A phenylalanine on one of the target's helices sits in the middle of this binding site, in a hydrophobic patch bordered by charged side chains. The target is a ribbon-helix-helix protein with a CopG domain, and the binder is a three-helix minibinder of 63 residues. Every structure and outcome here is a computed prediction, untested by experiment.

Target sequence: METALSLPATTKKEIEALIRAGYYSSKSDAVKDAFRILFDTKPALKLASAIELYRTREVSLSKAAEIAGMNIEDFKHMLSDRGIKREIKPDTNINNKVKEILEWRG

Starting binder: SPPLTEEEIDDVAAAIELIAIVGEGGADLVTAEDFEELLKNSGFSPEDTRELTSLFRALKAAQ

Modelled complex:
């Protein structure tokens, strides 16, 4: 385990050094890389975060798999193995509710 | 392309500091709204703000 590389203060210093060296062309890329580094050092946190974003419908299945670092088929199997299901959104329109039920049944 | 300015480096450093606090288990010390406001005030695009804030919120929830 690389505890020195998993320390957030070290990550901040690493990103700042890379910025000054010209490795990033945008602020957003630098911040995304900070998340990537954190998730690479704490893979359980990466997976838990991806699952939560999927469950709450904040991201698509495809995007959640990407965040988890898994191909979509493996991510689907993992969800099934753990019994994880998407939240059913409250529906203010019957057509939307019908669509959501059909998506569940496939 | 031009390198990030000192102000832009400071903006990134502030965002990373909040990420680090939550990653170290200090999720109760920083709200997702604090993170989102920081990004907006630092001139991140609405799309980037939304994406990064969603990651931050999920990070907090996974704690």
């Amino acid at each position: 385990m690389e505890t020195a590389l998993s320390l957030p203060a070290t990550t901040k210093k690493e990103i700042e050094a890379l910025i000054r060296a010209g490795y990033y062309s945008s602020k957003s890329d630098a911040v995304k890389d900070a998340f990537r580094i954190l998730f690479d050092t704490k893979p359980a946190l990466k997976l838990a975060s991806a699952i939560e974003l999927y469950r709450t419908r904040e991201v698509s299945l495809s995007k959640a798999a990407e965040i988890a670092g898994m191909n979509i088929e493996d991510f689907k199997h993992m969800l099934s193995d753990r019994g994880i299901k998407r939240e059913i959104k409250p529906d203010t329109n019957i057509n939307n509710k019908v669509k959501e039920i059909l998506e569940w049944r496939g | 392309s031009p390198p990030l300015t000192e102000e832009e480096i400071d903006d990134v450093a502030a965002a990373i500091e909040l990420i680090a606090i939550v990653g170290e288990g200090g999720a109760d010390l920083v709200t997702a709204e604090d993170f989102e406001e920081l990004l907006k005030n630092s001139g991140f695009s609405p799309e980037d703000t939304r994406e990064l804030t969603s990651l931050f919120r999920a990070l907090k929830a996974a704690q």

That phenylalanine, target Phe35, is surrounded by binder Ile19, Leu52, Leu55, Phe56 and the binder's own Phe35. Each step edits the parent, the best design so far, and is judged against it.

Step 1. What happens when binder Phe44 to Ile, in a loop, is combined with Ser54 to Leu, in helix 3?

Result: The pair is predicted to strengthen binding and is carried forward. Phe44 lies against target Lys27, Ser28 and Val31, whereas the smaller Ile keeps only Lys27. Ser54 merely grazes target Leu53 and Glu58, while Leu rests against Glu58. A better loop fit or added nonpolar surface could be responsible, but this step cannot separate them.

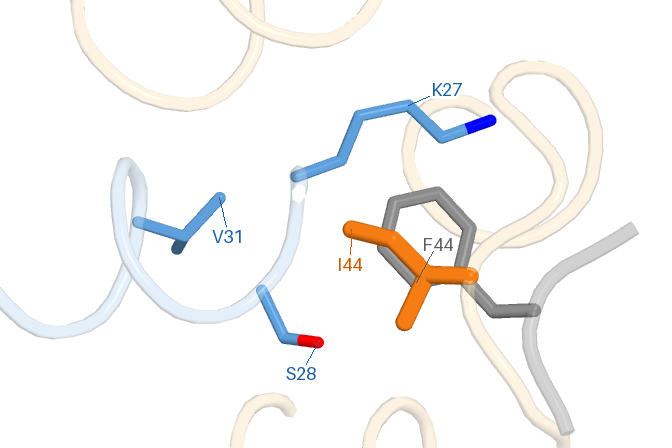
Phe44 to Ile near target Lys27, Ser28 and Val31, with the old side chain gray, the new one orange and target residues blue. These views use one predicted model apiece and draw its polar contacts as dashes; the description keeps to bonds found in a majority of the models.

Step 2. How does the binder fare with two loop edits, Leu4 to Trp and Ile44 to Gln?

Result: Predicted affinity is about the same, and the parent stays. Leu4 touches target Lys27, and Trp extends that contact to Ile19 and Ser26. Gln44 keeps target Lys27 and adds a hydrogen bond to the backbone of Ser28. The extra contacts bring no net gain, though the edits might offset each other.

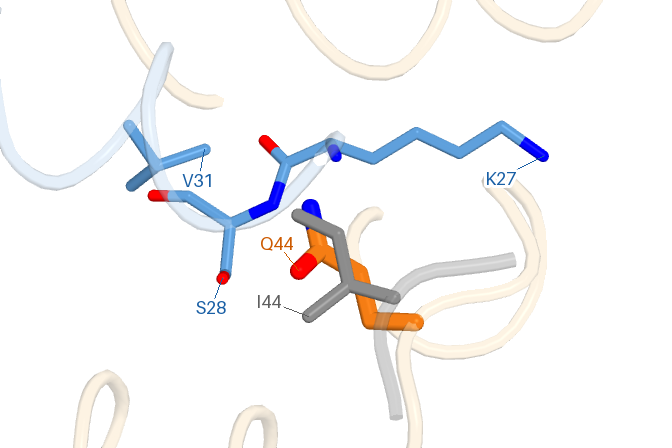
Ile44 to Gln beside target Lys27, Ser28 and Val31.

Step 3. What does Leu39 to Asn do in binder helix 2?

Result: Predicted binding is essentially unchanged, so the edit is dropped. Both side chains only brush target Val31, which may be why swapping a hydrophobic group for a polar one matters little.

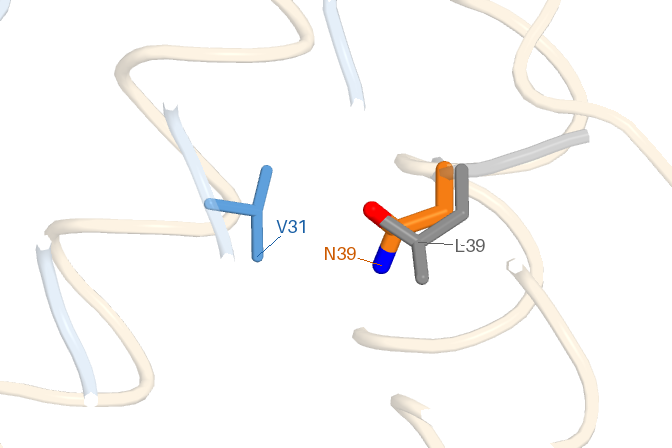
Leu39 to Asn with target Val31.

Step 4. What follows from reversing a charge in binder helix 1, Glu17 to Arg?

Result: The variant is predicted to bind about as well as the parent, which is retained. Glu17 lies against target Lys12, while Arg forms a salt bridge with target Glu16. Meanwhile, the bridge from binder Glu6 to target Arg20 disappears, so one ion pair may simply replace another.

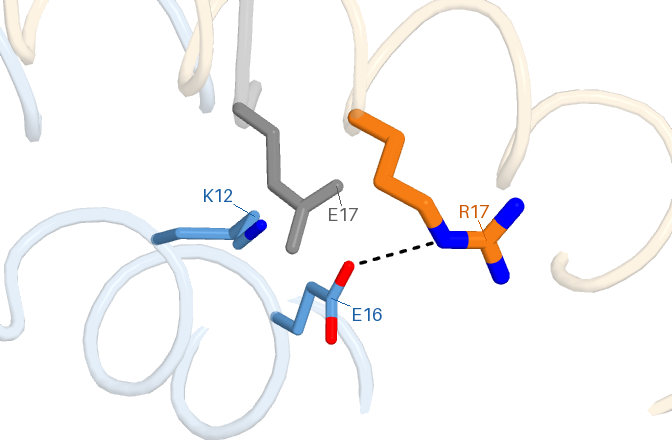
Glu17 to Arg near target Lys12 and Glu16.

Step 5. How does Leu54 to Phe affect binder helix 3 and its fit to the target?

Result: The edit is predicted to weaken binding, and Leu stays. The side chain trades its contact with target Glu58 for one with Val59. A hydrophobic partner looks suitable, so the contacts alone do not explain the loss; the rigid ring may fit less comfortably than Leu.

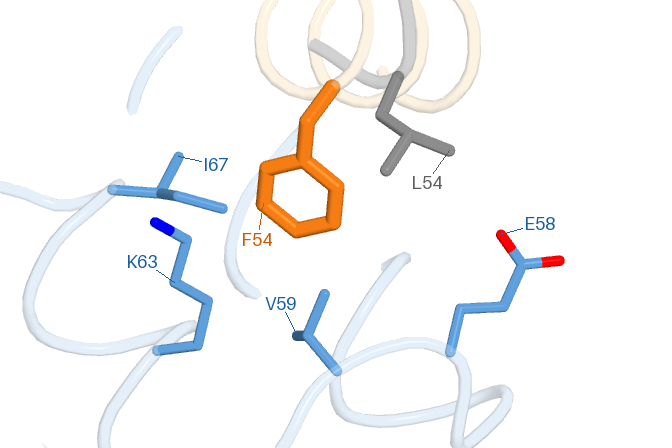
Leu54 to Phe among target Glu58, Val59, Lys63 and Ile67.

Step 6. What is the effect of Asp10 to Arg in binder helix 1?

Result: Predicted affinity rises, and this design becomes the parent. Asp10 makes a salt bridge with target Lys12 but also sits close to the negative charge of target Glu16. Arg makes only glancing contact with either. Relieving the repulsion appears to be worth more than keeping the bridge.

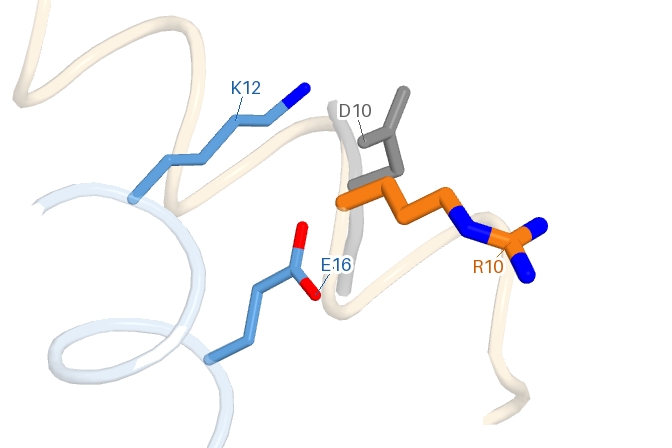
Asp10 to Arg beside target Lys12 and Glu16.

Step 7. What if binder helix 1 takes both Arg10 to Glu and Gly23 to Ala?

Result: The variant is a poorer predicted binder and is set aside. Glu10 has no lasting target contact and returns a negative charge to the neighborhood of target Glu16. Gly23 makes a backbone hydrogen bond to target Lys42, whereas Ala touches target Leu38 instead. The charge, the lost bond or both could account for the decline.

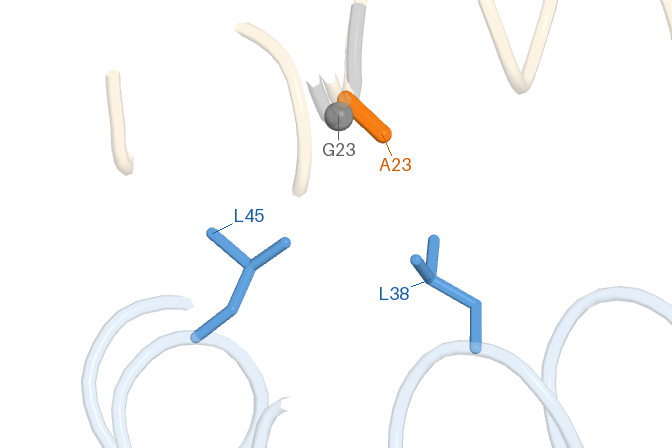
Gly23 to Ala near target Leu38 and Leu45, with the old binder laid onto the new pose.

Step 8. What comes of removing a methyl group from binder helix 3, Ala58 to Gly?

Result: The design is predicted to bind better and is the new parent. Ala58 sits against target Ser49 and Leu53, while Gly makes a backbone hydrogen bond to Ser49. Elsewhere, binder Ile16 gains contact with target Leu5, and binder Ala20 with target Pro8. Glycine usually costs a helix some stability, but here it probably lets the backbone approach the target more closely.

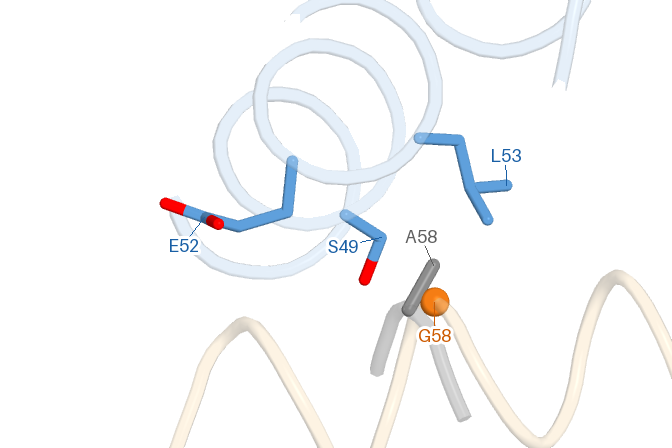
Ala58 to Gly with target Ser49, Glu52 and Leu53.

Step 9. How does the interface respond to Ile19 to Tyr in binder helix 1?

Result: Predicted affinity falls sharply, and the edit is rejected. Binder Ile19 rests on target Phe35. Tyr instead meets target Leu7, Thr11, Ile15, Ala34 and Ile37, and the binder shifts, losing its salt bridges to target Arg20 and Lys27. The long ring probably cannot fit the original space, so its new contacts come at the expense of the wider interface.

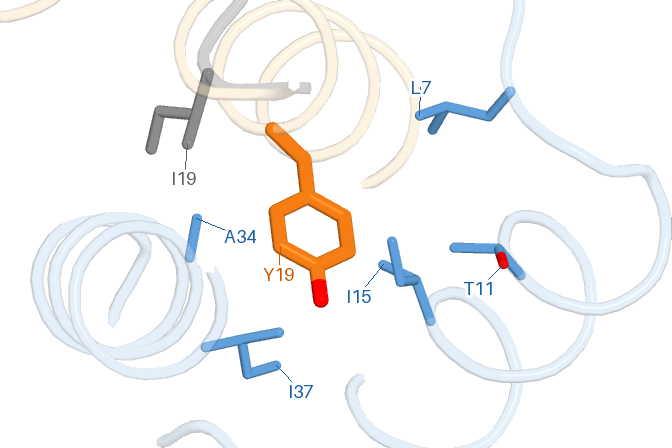
Ile19 to Tyr among target Leu7, Thr11, Ile15, Ala34 and Ile37, with the old binder laid onto the new pose.

Step 10. What do binder Glu24 to Ile, in helix 1, and Phe35 to Ser, in helix 2, do together?

Result: They are predicted to weaken binding greatly, and neither is kept. In the parent, Glu24 touches target Pro8 and pairs with target Lys42, while binder Phe35 meets target Phe35. The variant cannot be placed reliably, so its contacts are unknown. Removing either the charge or the central aromatic ring could be costly.

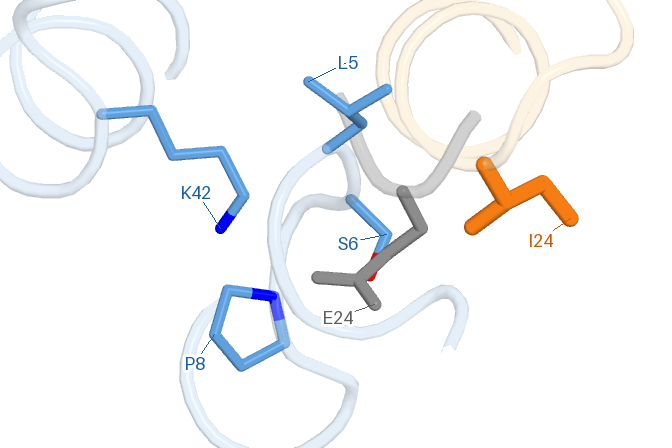
Glu24 to Ile with target Leu5, Ser6, Pro8 and Lys42.

Step 11. What happens with Asp48 to His and Glu51 to Ala, both in binder helix 3?

Result: This is a far poorer predicted binder, so the parent stands. Asp48 hydrogen-bonds to target Ser28, while Glu51 only skims target Lys63. No dependable arrangement emerges for the variant. Losing the hydrogen bond is a plausible cause, as is removing two acids near target lysines, but neither edit is tested alone.

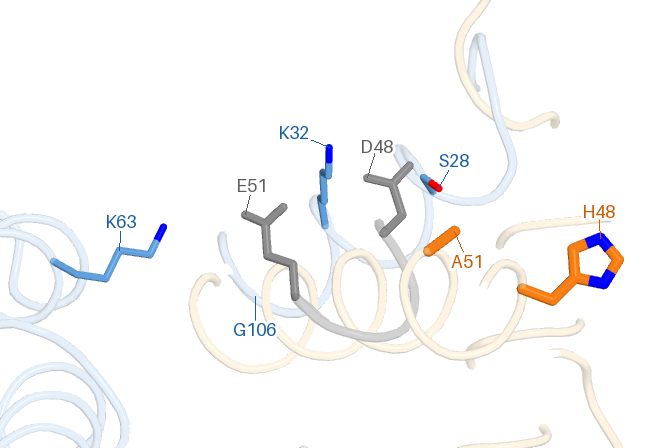
Asp48 to His and Glu51 to Ala near target Ser28, Lys32 and Lys63, with the variant laid onto the earlier design's pose.

Step 12. How does Gly58 to Val fare in binder helix 3?

Result: The variant is predicted to bind much worse, and Gly remains. Val touches target Leu53 but gives up the backbone hydrogen bond to target Ser49, and binder Ile16 loses target Leu5 and Ala30. With Gly favored over both Ala and Val, any side chain here seems to hold the helix away from the target.

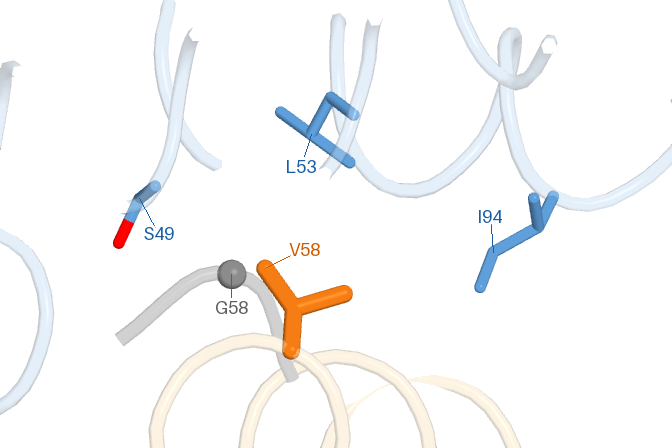
Gly58 to Val beside target Ser49, Leu53 and Ile94.

Step 13. What results from binder Glu6 to Asn, in helix 1, with Leu54 to Lys, in helix 3?

Result: Predicted affinity falls, and both edits are discarded. Neutral Asn6 retains only a faint contact with target Arg20 in place of a salt bridge. Leu54, which in this parent nestles against target Leu53, Glu58 and Val59, gives way to a Lys that hydrogen-bonds to the Glu58 backbone. That bond apparently fails to repay the lost ion pair and packing, whose separate costs are unknown.

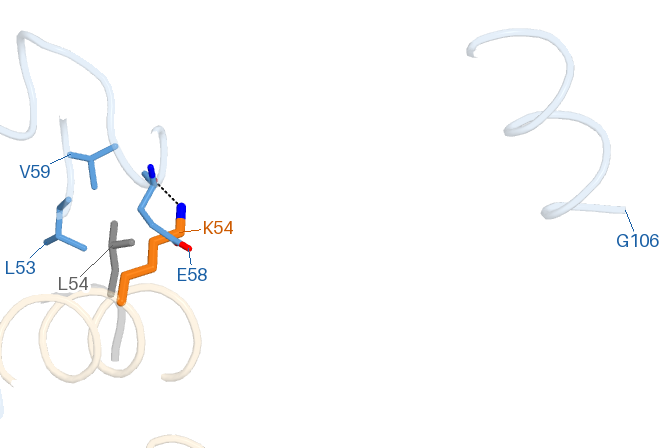
Leu54 to Lys near target Leu53, Glu58 and Val59.

Step 14. What does a larger hydrophobic residue, Leu59 to Trp, do in binder helix 3?

Result: It is predicted to weaken binding severely and is not adopted. Leu59 contacts target Leu38 and Leu45; Trp keeps both and adds target Phe35 and Phe39. Distant contacts rearrange too, with binder Asp11 replacing Glu8 as the salt-bridge partner of target Lys27. The bulky ring may disturb how the whole binder sits.

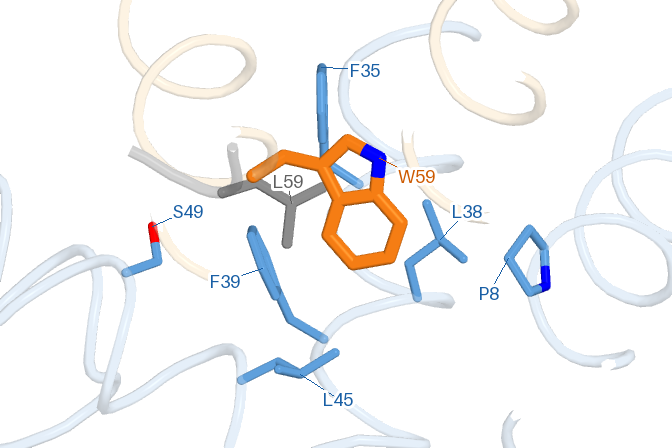
Leu59 to Trp among target Phe35, Leu38, Phe39 and Leu45.

Step 15. What is the effect of Arg50 to Lys in binder helix 3?

Result: Predicted affinity holds about level, and the parent is kept. Neither residue makes a persistent contact with the target, and both are positive, so the interface probably has little to respond to.

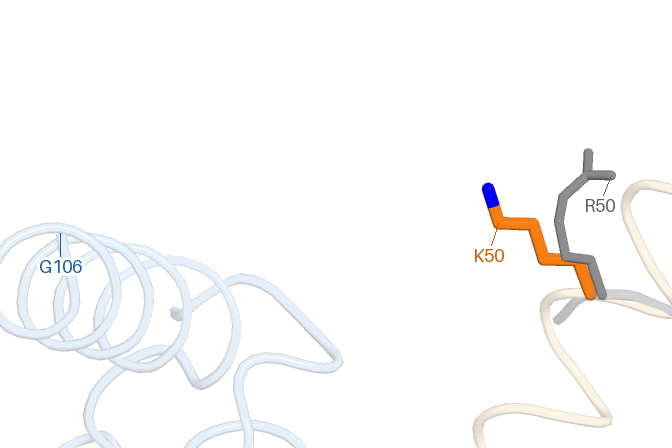
Arg50 to Lys with target Gly106.

Step 16. How does the binder fare with Ile16 to Trp in helix 1?

Result: It is a comparable predicted binder, and Ile stays. Ile16 touches target Leu5, Ile15, Ala30, Val31 and Ala34. Trp keeps target Ile15 and Ala34, reaches target Leu18, Ile19, Tyr24 and Ile37, and hydrogen-bonds to the Ala30 backbone. There seems to be room for the ring, but binder Ala20 and Glu24 lose contact with target Pro8, which may cancel any benefit.

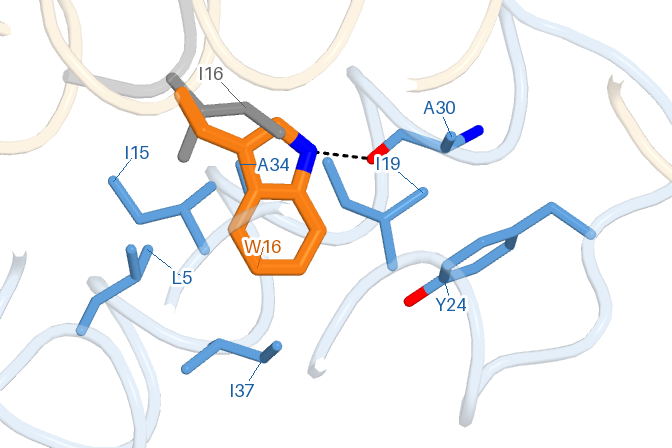
Ile16 to Trp among target Leu5, Ile15, Ile19, Tyr24, Ala30, Ala34 and Ile37.

Step 17. What happens when Ile44 to Phe restores the binder's original loop residue?

Result: The design is predicted to bind worse, so Ile is retained. Phe adds target Ser28 and Val31 to the Lys27 contact, but binder Glu8 loses its salt bridge to Lys27. This isolates one of the edits from step 1 and shows that Ile is favored, at least in this parent. The aromatic ring may crowd the arrangement around target Lys27.

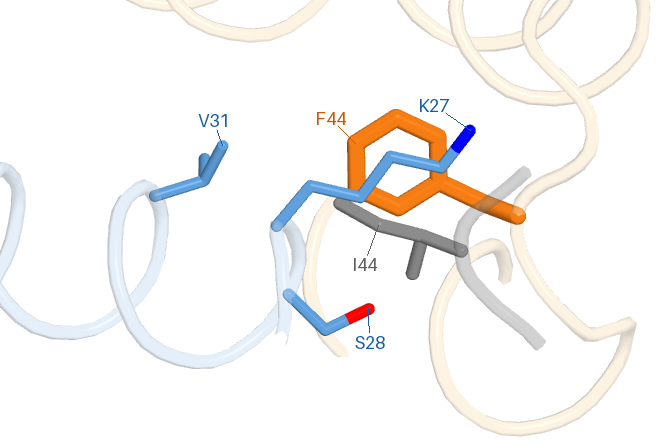
Ile44 to Phe beside target Lys27, Ser28 and Val31.

The best design overall is the one from step 8, which carries Asp10 to Arg, Phe44 to Ile, Ser54 to Leu and Ala58 to Gly. It is predicted to bind far better than the starting binder, and its interface is modelled with confidence.

Final binder: SPPLTEEEIRDVAAAIELIAIVGEGGADLVTAEDFEELLKNSGISPEDTRELTLLFRGLKAAQ

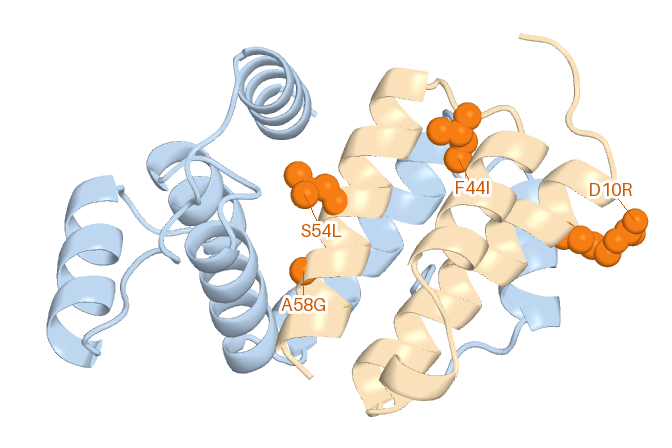
The final complex, with the target pale blue, the binder pale orange and side chains that differ from the start as orange spheres.

The predictions favor a hydrophobic center of well-matched size. Binder Ile19, Phe35, Leu52, Leu55 and Phe56 surround target Phe35, Leu59 meets target Leu38 and Leu45, and Ile16 covers the patch around target Ile15 and Ala34. Position 16 tolerates Trp without gain, but Tyr at 19 and Trp at 59 are best avoided despite their added contacts. Position 58 favors Gly, whose backbone bonds to target Ser49, while Ile at 44 and Leu at 54 each do better than Phe.

Around that center, the favored design pairs binder Glu6, Glu8 and Glu24 with target Arg20, Lys27 and Lys42, respectively, and keeps hydrogen bonds from Gly23 to target Lys42 and from Asp48 to target Ser28, although none of these binder residues is tested alone. Acids do not suit every position along this rim: at binder position 10, near target Glu16, the predictions favor Arg over a negative charge.